User: A phenylalanine sits on a loop of my target, the TfoX-like protein from Actinomycetes. How does this 90-residue minibinder meet it?

Target: MKPKISLKARLAYDDVAKGLADAGVVQGSMFGMPCLKIEKKMLGGLYGDAMTFKLPPEPREEALALTGAEHFDPGMGRPMKEWVVIPLEHSESWPKYAELALEFVSK

Starting binder: MTEKERLIRRMRRAVENIKEHISDKGTRREREEVTRGVEAAYRKNKRRIENARDDDQIDDGVVDFWDGLTEAASDNLSLIEGMTLADVFN

Predicted starting complex, target first:
């Protein structure tokens, strides 16, 4: 069950989005989930008090080792292998993974 | 039932959830436009998932389906106002 989005999570997400704006990343929403897109491709989003990112294999393994991280499932009953949900307690890492996700999605 | 078949069944349910949600909202023309778009997103991504060769391609199909549902409603956002991920995918 996705919890409500706290102010702390929203502010941290907004800071990530600001850091990527010069690269052309825009903010959107997909059925109430805030998301980040580059050229109409989703690279990440704000899921409850966590962010999710589409990551290549090595950053993906690194992110999954963070306590509480797991694969993302938007509700289709299938956690997606390339996507990692990183909880708010690791939000200092969100800018790093957002940049890695941007690079991965842009290739 | 295979993972692909289960996933496609879930995608069909998501389309029906949207159609049910909008059934008493907006104009007939607006509802028909959204319905046409979500059905098209379903058909496109059902084929893509059926033809997928690995988990990465299946995942891409799921995200593109979700994005396609959102895009189908983009000119009629009031019809899906307040609808959450849980409303779509449950």
């Amino acid at each position: 069950m996705k919890p409500k989005i706290s102010l702390k999570a929203r502010l941290a997400y907004d800071d990530v989005a600001k850091g990527l704006a010069d690269a052309g990343v825009v903010q959107g929403s997909m059925f109430g989930m805030p998301c980040l897109k580059i050229e109409k491709k989703m690279l990440g989003g704000l899921y409850g008090d966590a962010m999710t990112f589409k990551l290549p294999p090595e950053p993906r393994e690194e992110a999954l080792a963070l306590t509480g991280a797991e694969h993302f499932d938007p509700g289709m009953g299938r956690p997606m292998k390339e996507w990692v949900v990183i909880p708010l307690e690791h939000s200092e890492s969100w800018p790093k993974y957002a940049e890695l996700a941007l690079e991965f999605v842009s290739k | 039932m295979t993972e692909k078949e289960r996933l496609i069944r879930r995608m069909r349910r998501a389309v029906e959830n949207i159609k049910e949600h909008i059934s008493d909202k907006g104009t007939r023309r607006e509802r028909e436009e959204v319905t046409r778009g979500v059905e098209a997103a379903y058909r496109k991504n059902k084929r893509r998932i059926e033809n997928a060769r690995d988990d990465d391609q299946i995942d891409d199909g799921v995200v593109d389906f979700w994005d396609g549902l959102t895009e189908a409603a983009s000119d009629n956002l009031s019809l899906i106002e307040g609808m959450t991920l849980a409303d779509v995918f449950n």

Model: That is target F31, surrounded by binder I18, L69, I80, M83 and V88. Binder W66 lies against it too, among the target's methionines, while acidic binder residues pair with target K37, K54, R78 and K81. All structures here are computed, and every effect on binding is a prediction rather than a measurement.

User: What does D60W/W66Y do to the binder?

Model: It is predicted to impair binding severely. Binder D60 formed a salt bridge with target K54, and W66 nestled among target M30, F31, M33, M42, F72 and P74. Tyrosine may fill that hydrophobic patch less well, but the candidate cannot be placed reliably, and either mutation could be responsible.

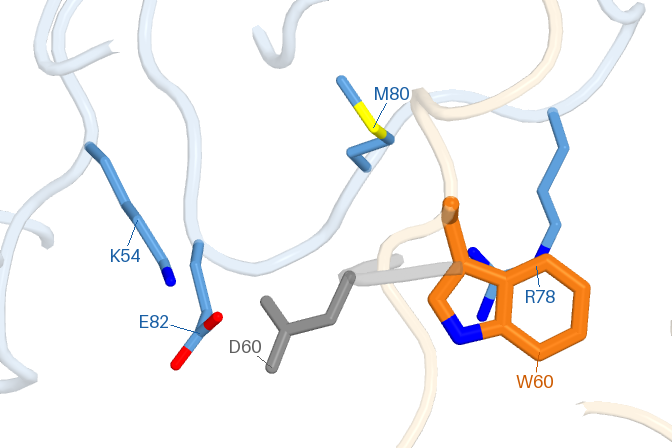
D60W on the earlier pose, with the old side chain gray, the new one orange, and target K54, R78, M80 and E82 blue. Throughout, dashed lines are the polar contacts of just the one model drawn; some don't hold up in repeat predictions, and the text doesn't count them.

User: And E16D/D64G?

Model: This candidate is a far better predicted binder and becomes the best design so far, so both mutations carry forward. Neither position touches the target steadily, before or after. Elsewhere, binder D56 takes over from D55 in pairing with target K81, and D55 gains a backbone hydrogen bond to target R78. These shifts do not clearly explain the gain.

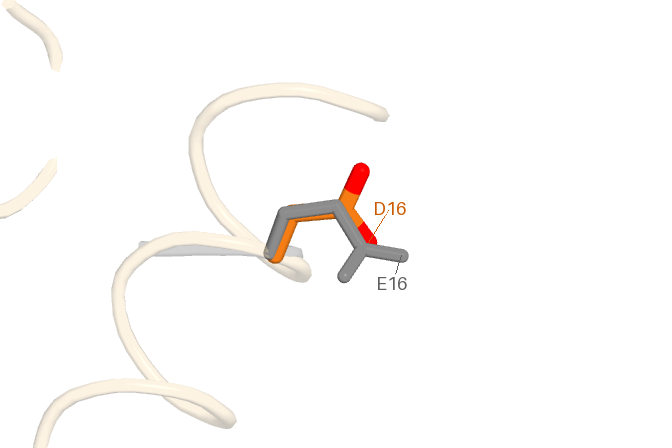
E16D, with the old binder laid onto the new pose and no target residue near enough to show.

User: What about K19R/D67S?

Model: The pair is predicted to be harmless, but adds nothing and is not kept. Binder position 19 stays off the interface. Serine gives up D67's salt bridge, now with target K54, and its hydrogen bond to target W83, so those links appear dispensable.

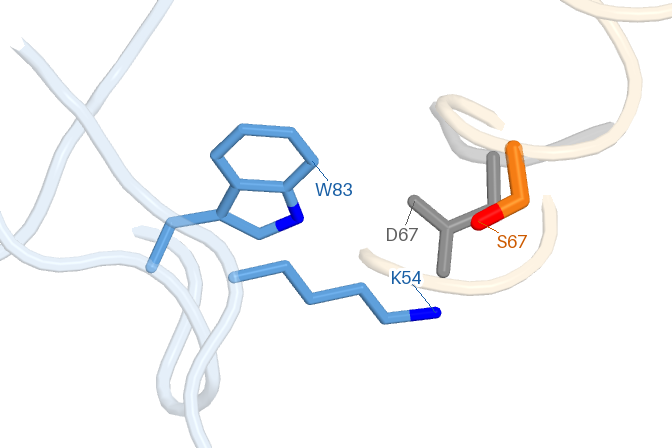
D67S beside target K54 and W83.

User: How does V62D/D67S fare?

Model: It underperforms badly in silico. Binder V62 rested against target M76, whereas aspartate only grazes M76 and R78, and S67 holds no steady contact. Since D67S is tolerated alongside K19R, the likely cost is placing a carboxylate against a nonpolar methionine.

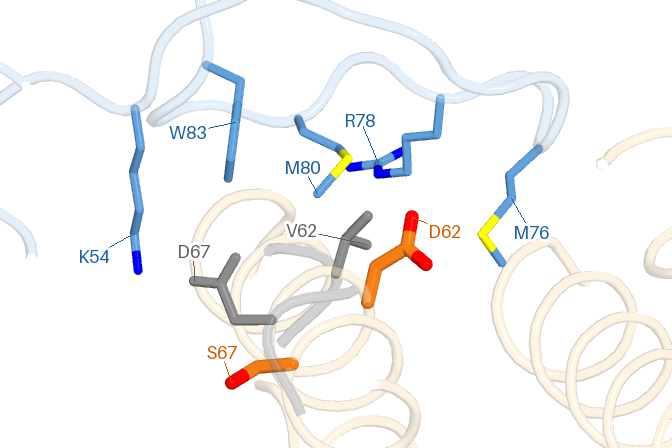
V62D/D67S with target K54, M76, R78, M80 and W83.

User: What happens with E3S/D67N?

Model: Predicted binding is much poorer. The binder loses E3's salt bridge to target R78 and D67's links to target K54 and W83. Shedding both charge pairs may be costly, though their shares cannot be separated.

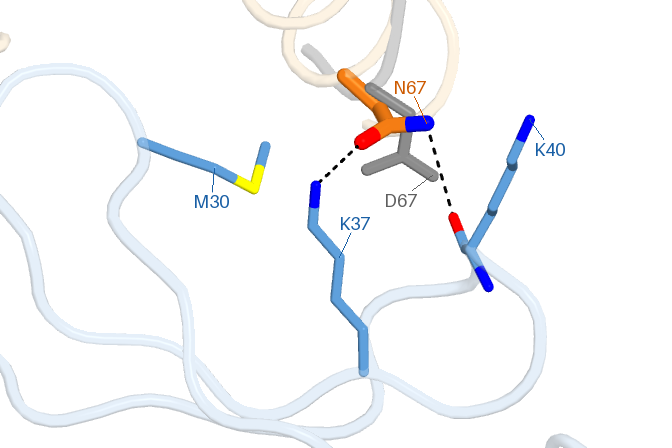
D67N with target M30, K37 and K40, the old binder laid onto the new pose.

User: And D56P/D67P?

Model: This is predicted to be very harmful. The binder's aspartates paired with target K81 and K54, and no trustworthy arrangement emerges for the candidate. Proline lacks the backbone hydrogen a helix needs, so these mutations plausibly distort the binder's third helix.

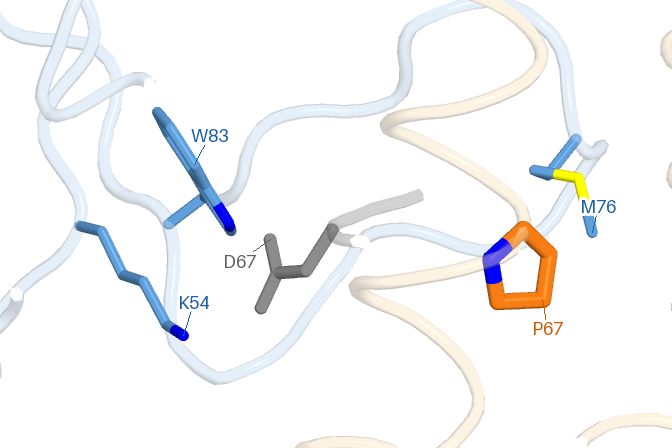
D67P on the earlier pose, with target K54, M76 and W83.

User: What does E3L/V88L do?

Model: It performs about the same in silico and is not adopted. Binder L88 lies against target F31 as valine did, while L3 merely brushes target R78. E3's salt bridge there thus seems nonessential.

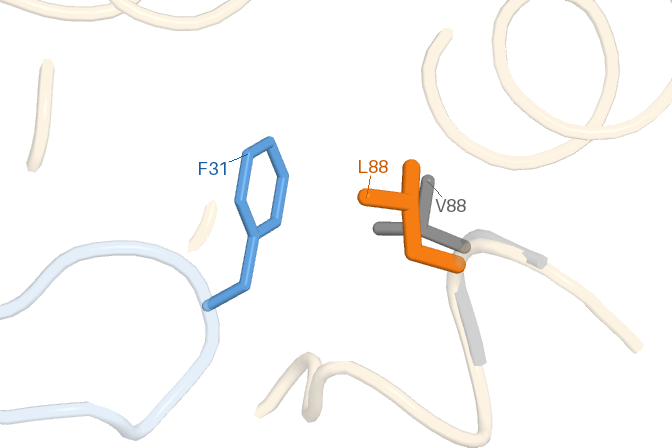
V88L beside target F31.

User: How about T84H/F89I?

Model: That is a far poorer predicted binder. Binder F89 spanned target P74, G75 and M76, but isoleucine reaches only G75. H84 meets target K2, where threonine skimmed F31 and G32, and the whole binder shifts. Losing the ring's broad cover may be the cause, though neither mutation is isolated.

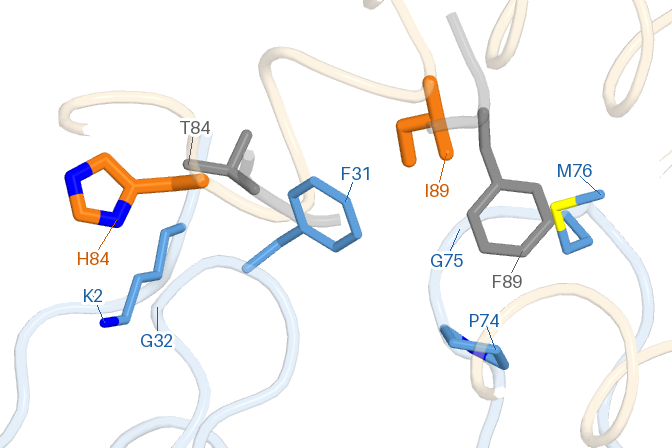
T84H/F89I with target K2, F31, G32, P74, G75 and M76.

User: And I18R/I80M?

Model: It is predicted to impair binding sharply. Both binder isoleucines leaned on target F31, and the candidate has no dependable placement. Arginine's charge probably suits this oily cluster poorly, but methionine may contribute.

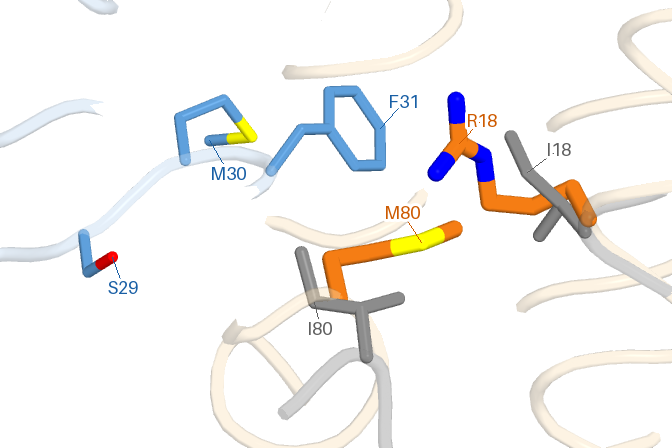
I18R/I80M on the earlier pose, with target S29, M30 and F31.

User: What comes of L7F/T84M?

Model: In silico, it underperforms by a wide margin. Binder F7 keeps leucine's contact with target R78, and M84 settles against target K2 and G32, a region threonine only skimmed. Binder M11 leaves target M76, but the contacts offer no clear reason for so large a drop.

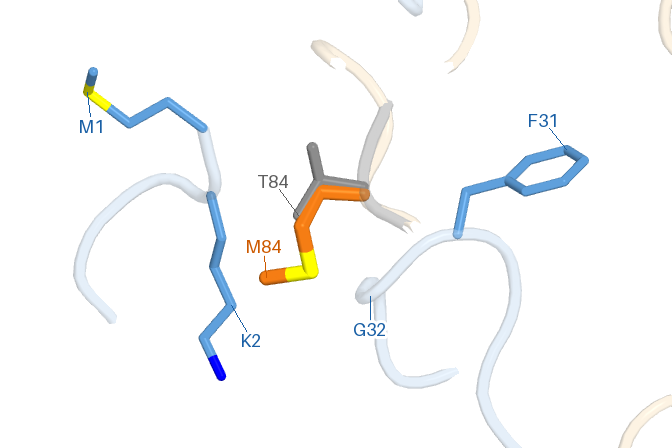
T84M with target M1, K2, F31 and G32.

User: What about T84W/L85F?

Model: The pair is predicted to be strongly harmful. Binder W84 spreads over target M1, K2, P3, G32 and Y47, and F85 adds target M33 and Y47. However, L85's backbone hydrogen bond with target F31 disappears. The extra bulk may pull the backbones out of alignment, despite the broader contact.

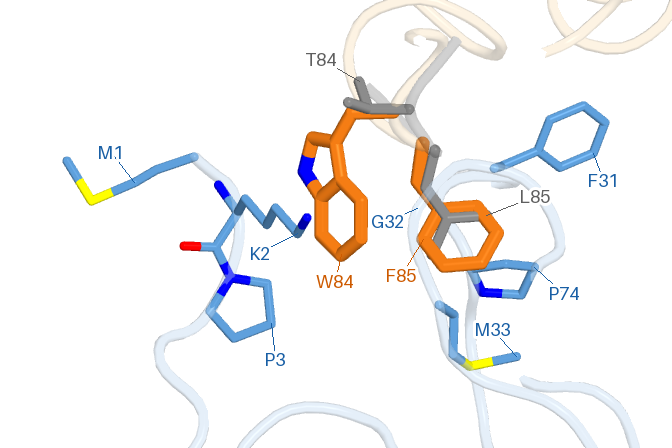
T84W/L85F with target M1, K2, P3, F31, G32, M33 and P74.

User: How does V62H/L77Q compare?

Model: Predicted binding is essentially unchanged, so neither mutation is kept. Binder H62 retains target M76, adds R78 and M80, and hydrogen-bonds to R78's backbone, while binder D55 and I58 let go of that arginine. Q77 trades contact with target M30 for a hydrogen bond to the S29 backbone. Gains and losses may cancel.

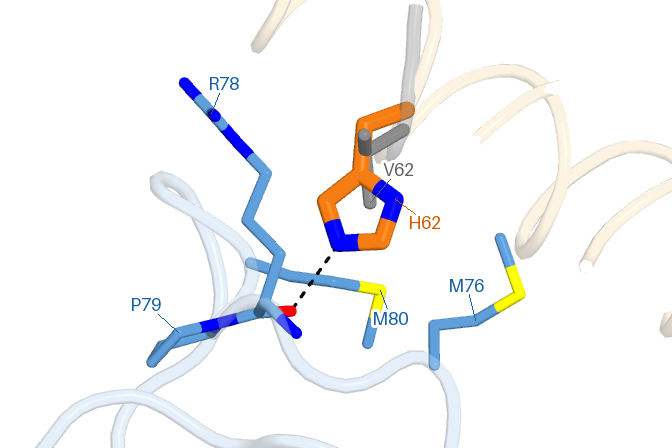
V62H with target M76, R78, P79 and M80.

User: And R6W/L85I?

Model: This candidate is a much poorer predicted binder. Binder W6 sits more fully on target M76 and G77 than arginine did, but I85 loses the backbone bond to target F31 and only brushes M30, F31 and P74. The binder also moves. Isoleucine branches next to the backbone and may fit awkwardly, though W6 could share the blame.

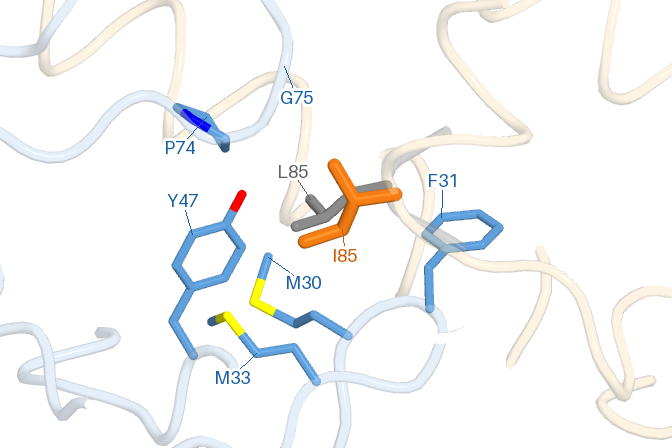
L85I with target M30, F31, M33, Y47, P74 and G75.

User: What does M83Y/V88W do?

Model: It is predicted to impair binding greatly. Binder M83 shared a backbone hydrogen bond with target G32, whereas tyrosine has no lasting contact. W88 still touches target F31. Leucine is tolerated at 88, so tryptophan may be too large, or the lost bond may matter more.

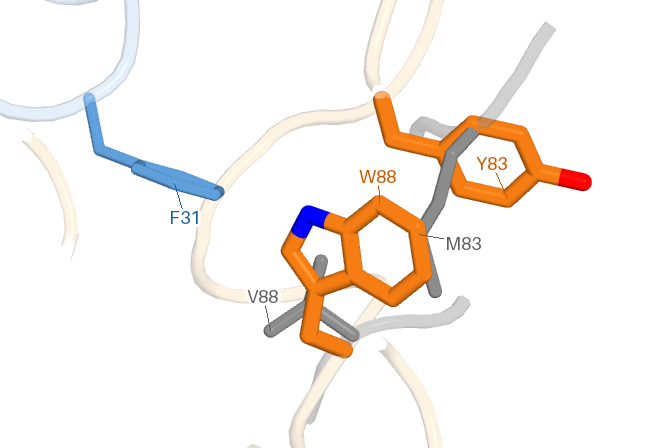
M83Y/V88W with target F31, the old binder laid onto the new pose.

User: How about D56S/D59A?

Model: It underperforms in silico. Binder D56 and D59 formed salt bridges with target K81 and R78 respectively. Serine now grazes K81 and alanine still rests on it, but neither offers the negative charge this basic loop seems to favor.

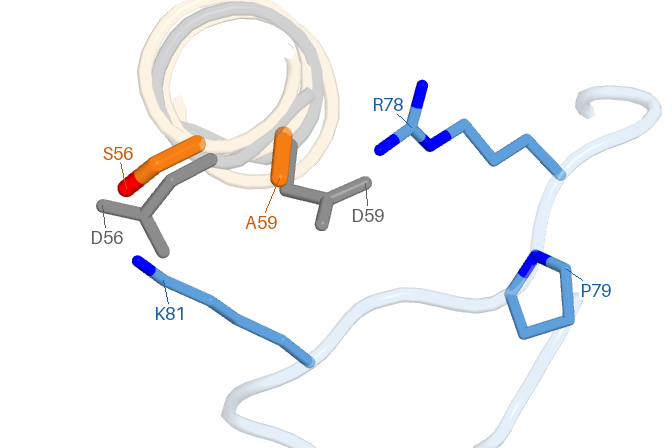
D56S/D59A with target R78, P79 and K81.

User: And D67I/F89Y?

Model: Together they are predicted to be very harmful. Binder I67 loses aspartate's polar links to target K54 and W83, while Y89 keeps the ring's contacts with target P74, G75 and M76. A greasy residue beside lysine or a poorly accommodated hydroxyl could be responsible, and the contacts do not settle which.

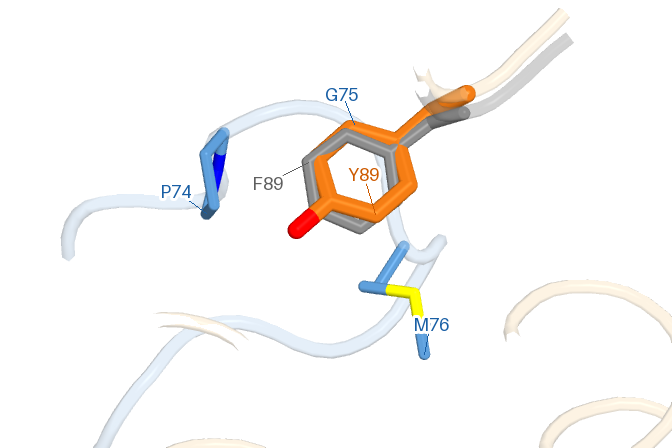
F89Y with target P74, G75 and M76.

User: What happens with M11L/I80T?

Model: These mutations are predicted to be harmless, and the best design so far stands. Binder position 11 still touches target M76, and position 80 still touches target F31, suggesting some freedom of side chain at both.

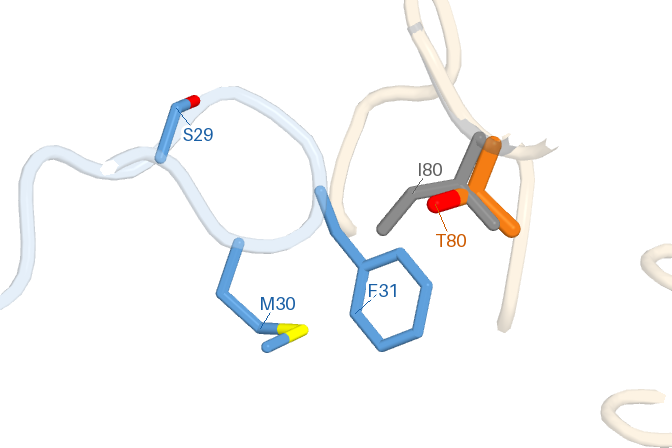
I80T with target S29, M30 and F31.

User: How does D60A/V63L fare?

Model: It comes out about level in silico and is not kept. Binder L63 retains valine's contacts with target M80 and E82. Alanine removes both D60's attraction to target K81 and its repulsion from E82, perhaps an even trade, and binder D59 now pairs with that lysine.

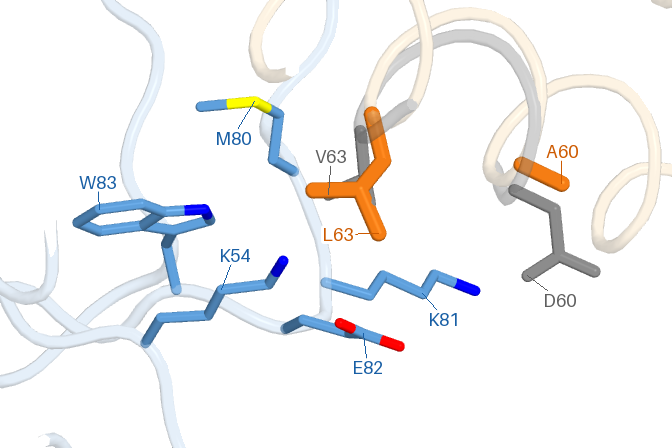
D60A/V63L with target K54, M80, K81, E82 and W83.

User: What about R10V/A73V?

Model: This candidate outperforms the best design so far in silico and replaces it. Binder V10 stays on target M76 but gives up arginine's hydrogen bond to the G75 backbone. Position 73 moves from target M30 to F31, and binder S74 gains hydrogen bonds to target K37. Fuller nonpolar cover of F31 may help, though neither mutation can be credited alone.

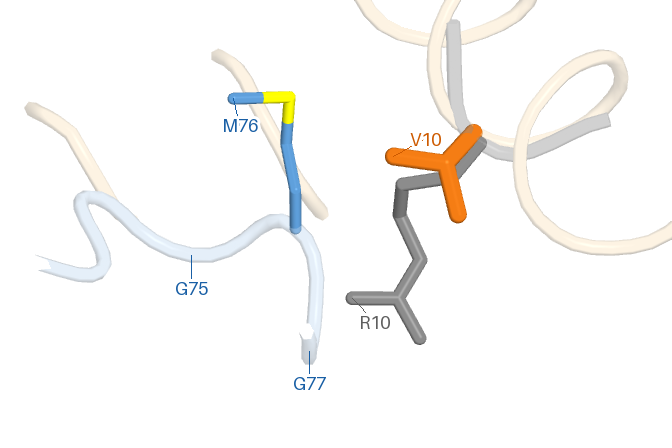
R10V with target G75, M76 and G77.

User: Which design is best overall?

Model: The one carrying R10V/E16D/D64G/A73V, a far better predicted binder than the start, with a confidently modeled interface.

Final binder: MTEKERLIRVMRRAVDNIKEHISDKGTRREREEVTRGVEAAYRKNKRRIENARDDDQIDDGVVGFWDGLTEAVSDNLSLIEGMTLADVFN

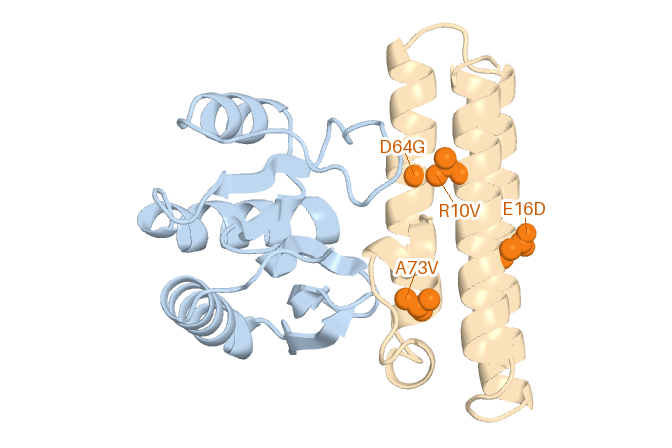
The final complex, with the target pale blue, the binder pale orange and the side chains that differ from the start as orange spheres.

User: So what does this target want from a binder?

Model: The predictions favor a nonpolar collar around target F31, built from moderately sized side chains at binder positions 18, 69, 73, 80, 85 and 88, although threonine passes at 80. Binder M83 and L85 add backbone hydrogen bonds to target G32 and F31. Aromatic rings cover the neighboring surface, with binder W66 in the methionine-rich patch and F89 across target P74, G75 and M76. Acidic side chains around binder positions 55, 56 and 59 complement target R78 and K81.

Because the mutations come in pairs, the cautions are inferences. The predictions favor avoiding charge at binder position 18, aspartate at 62, prolines in the third helix, smaller side chains at 66 and 89, and any change at 83 to 85 that sacrifices backbone pairing with the target's F31 loop.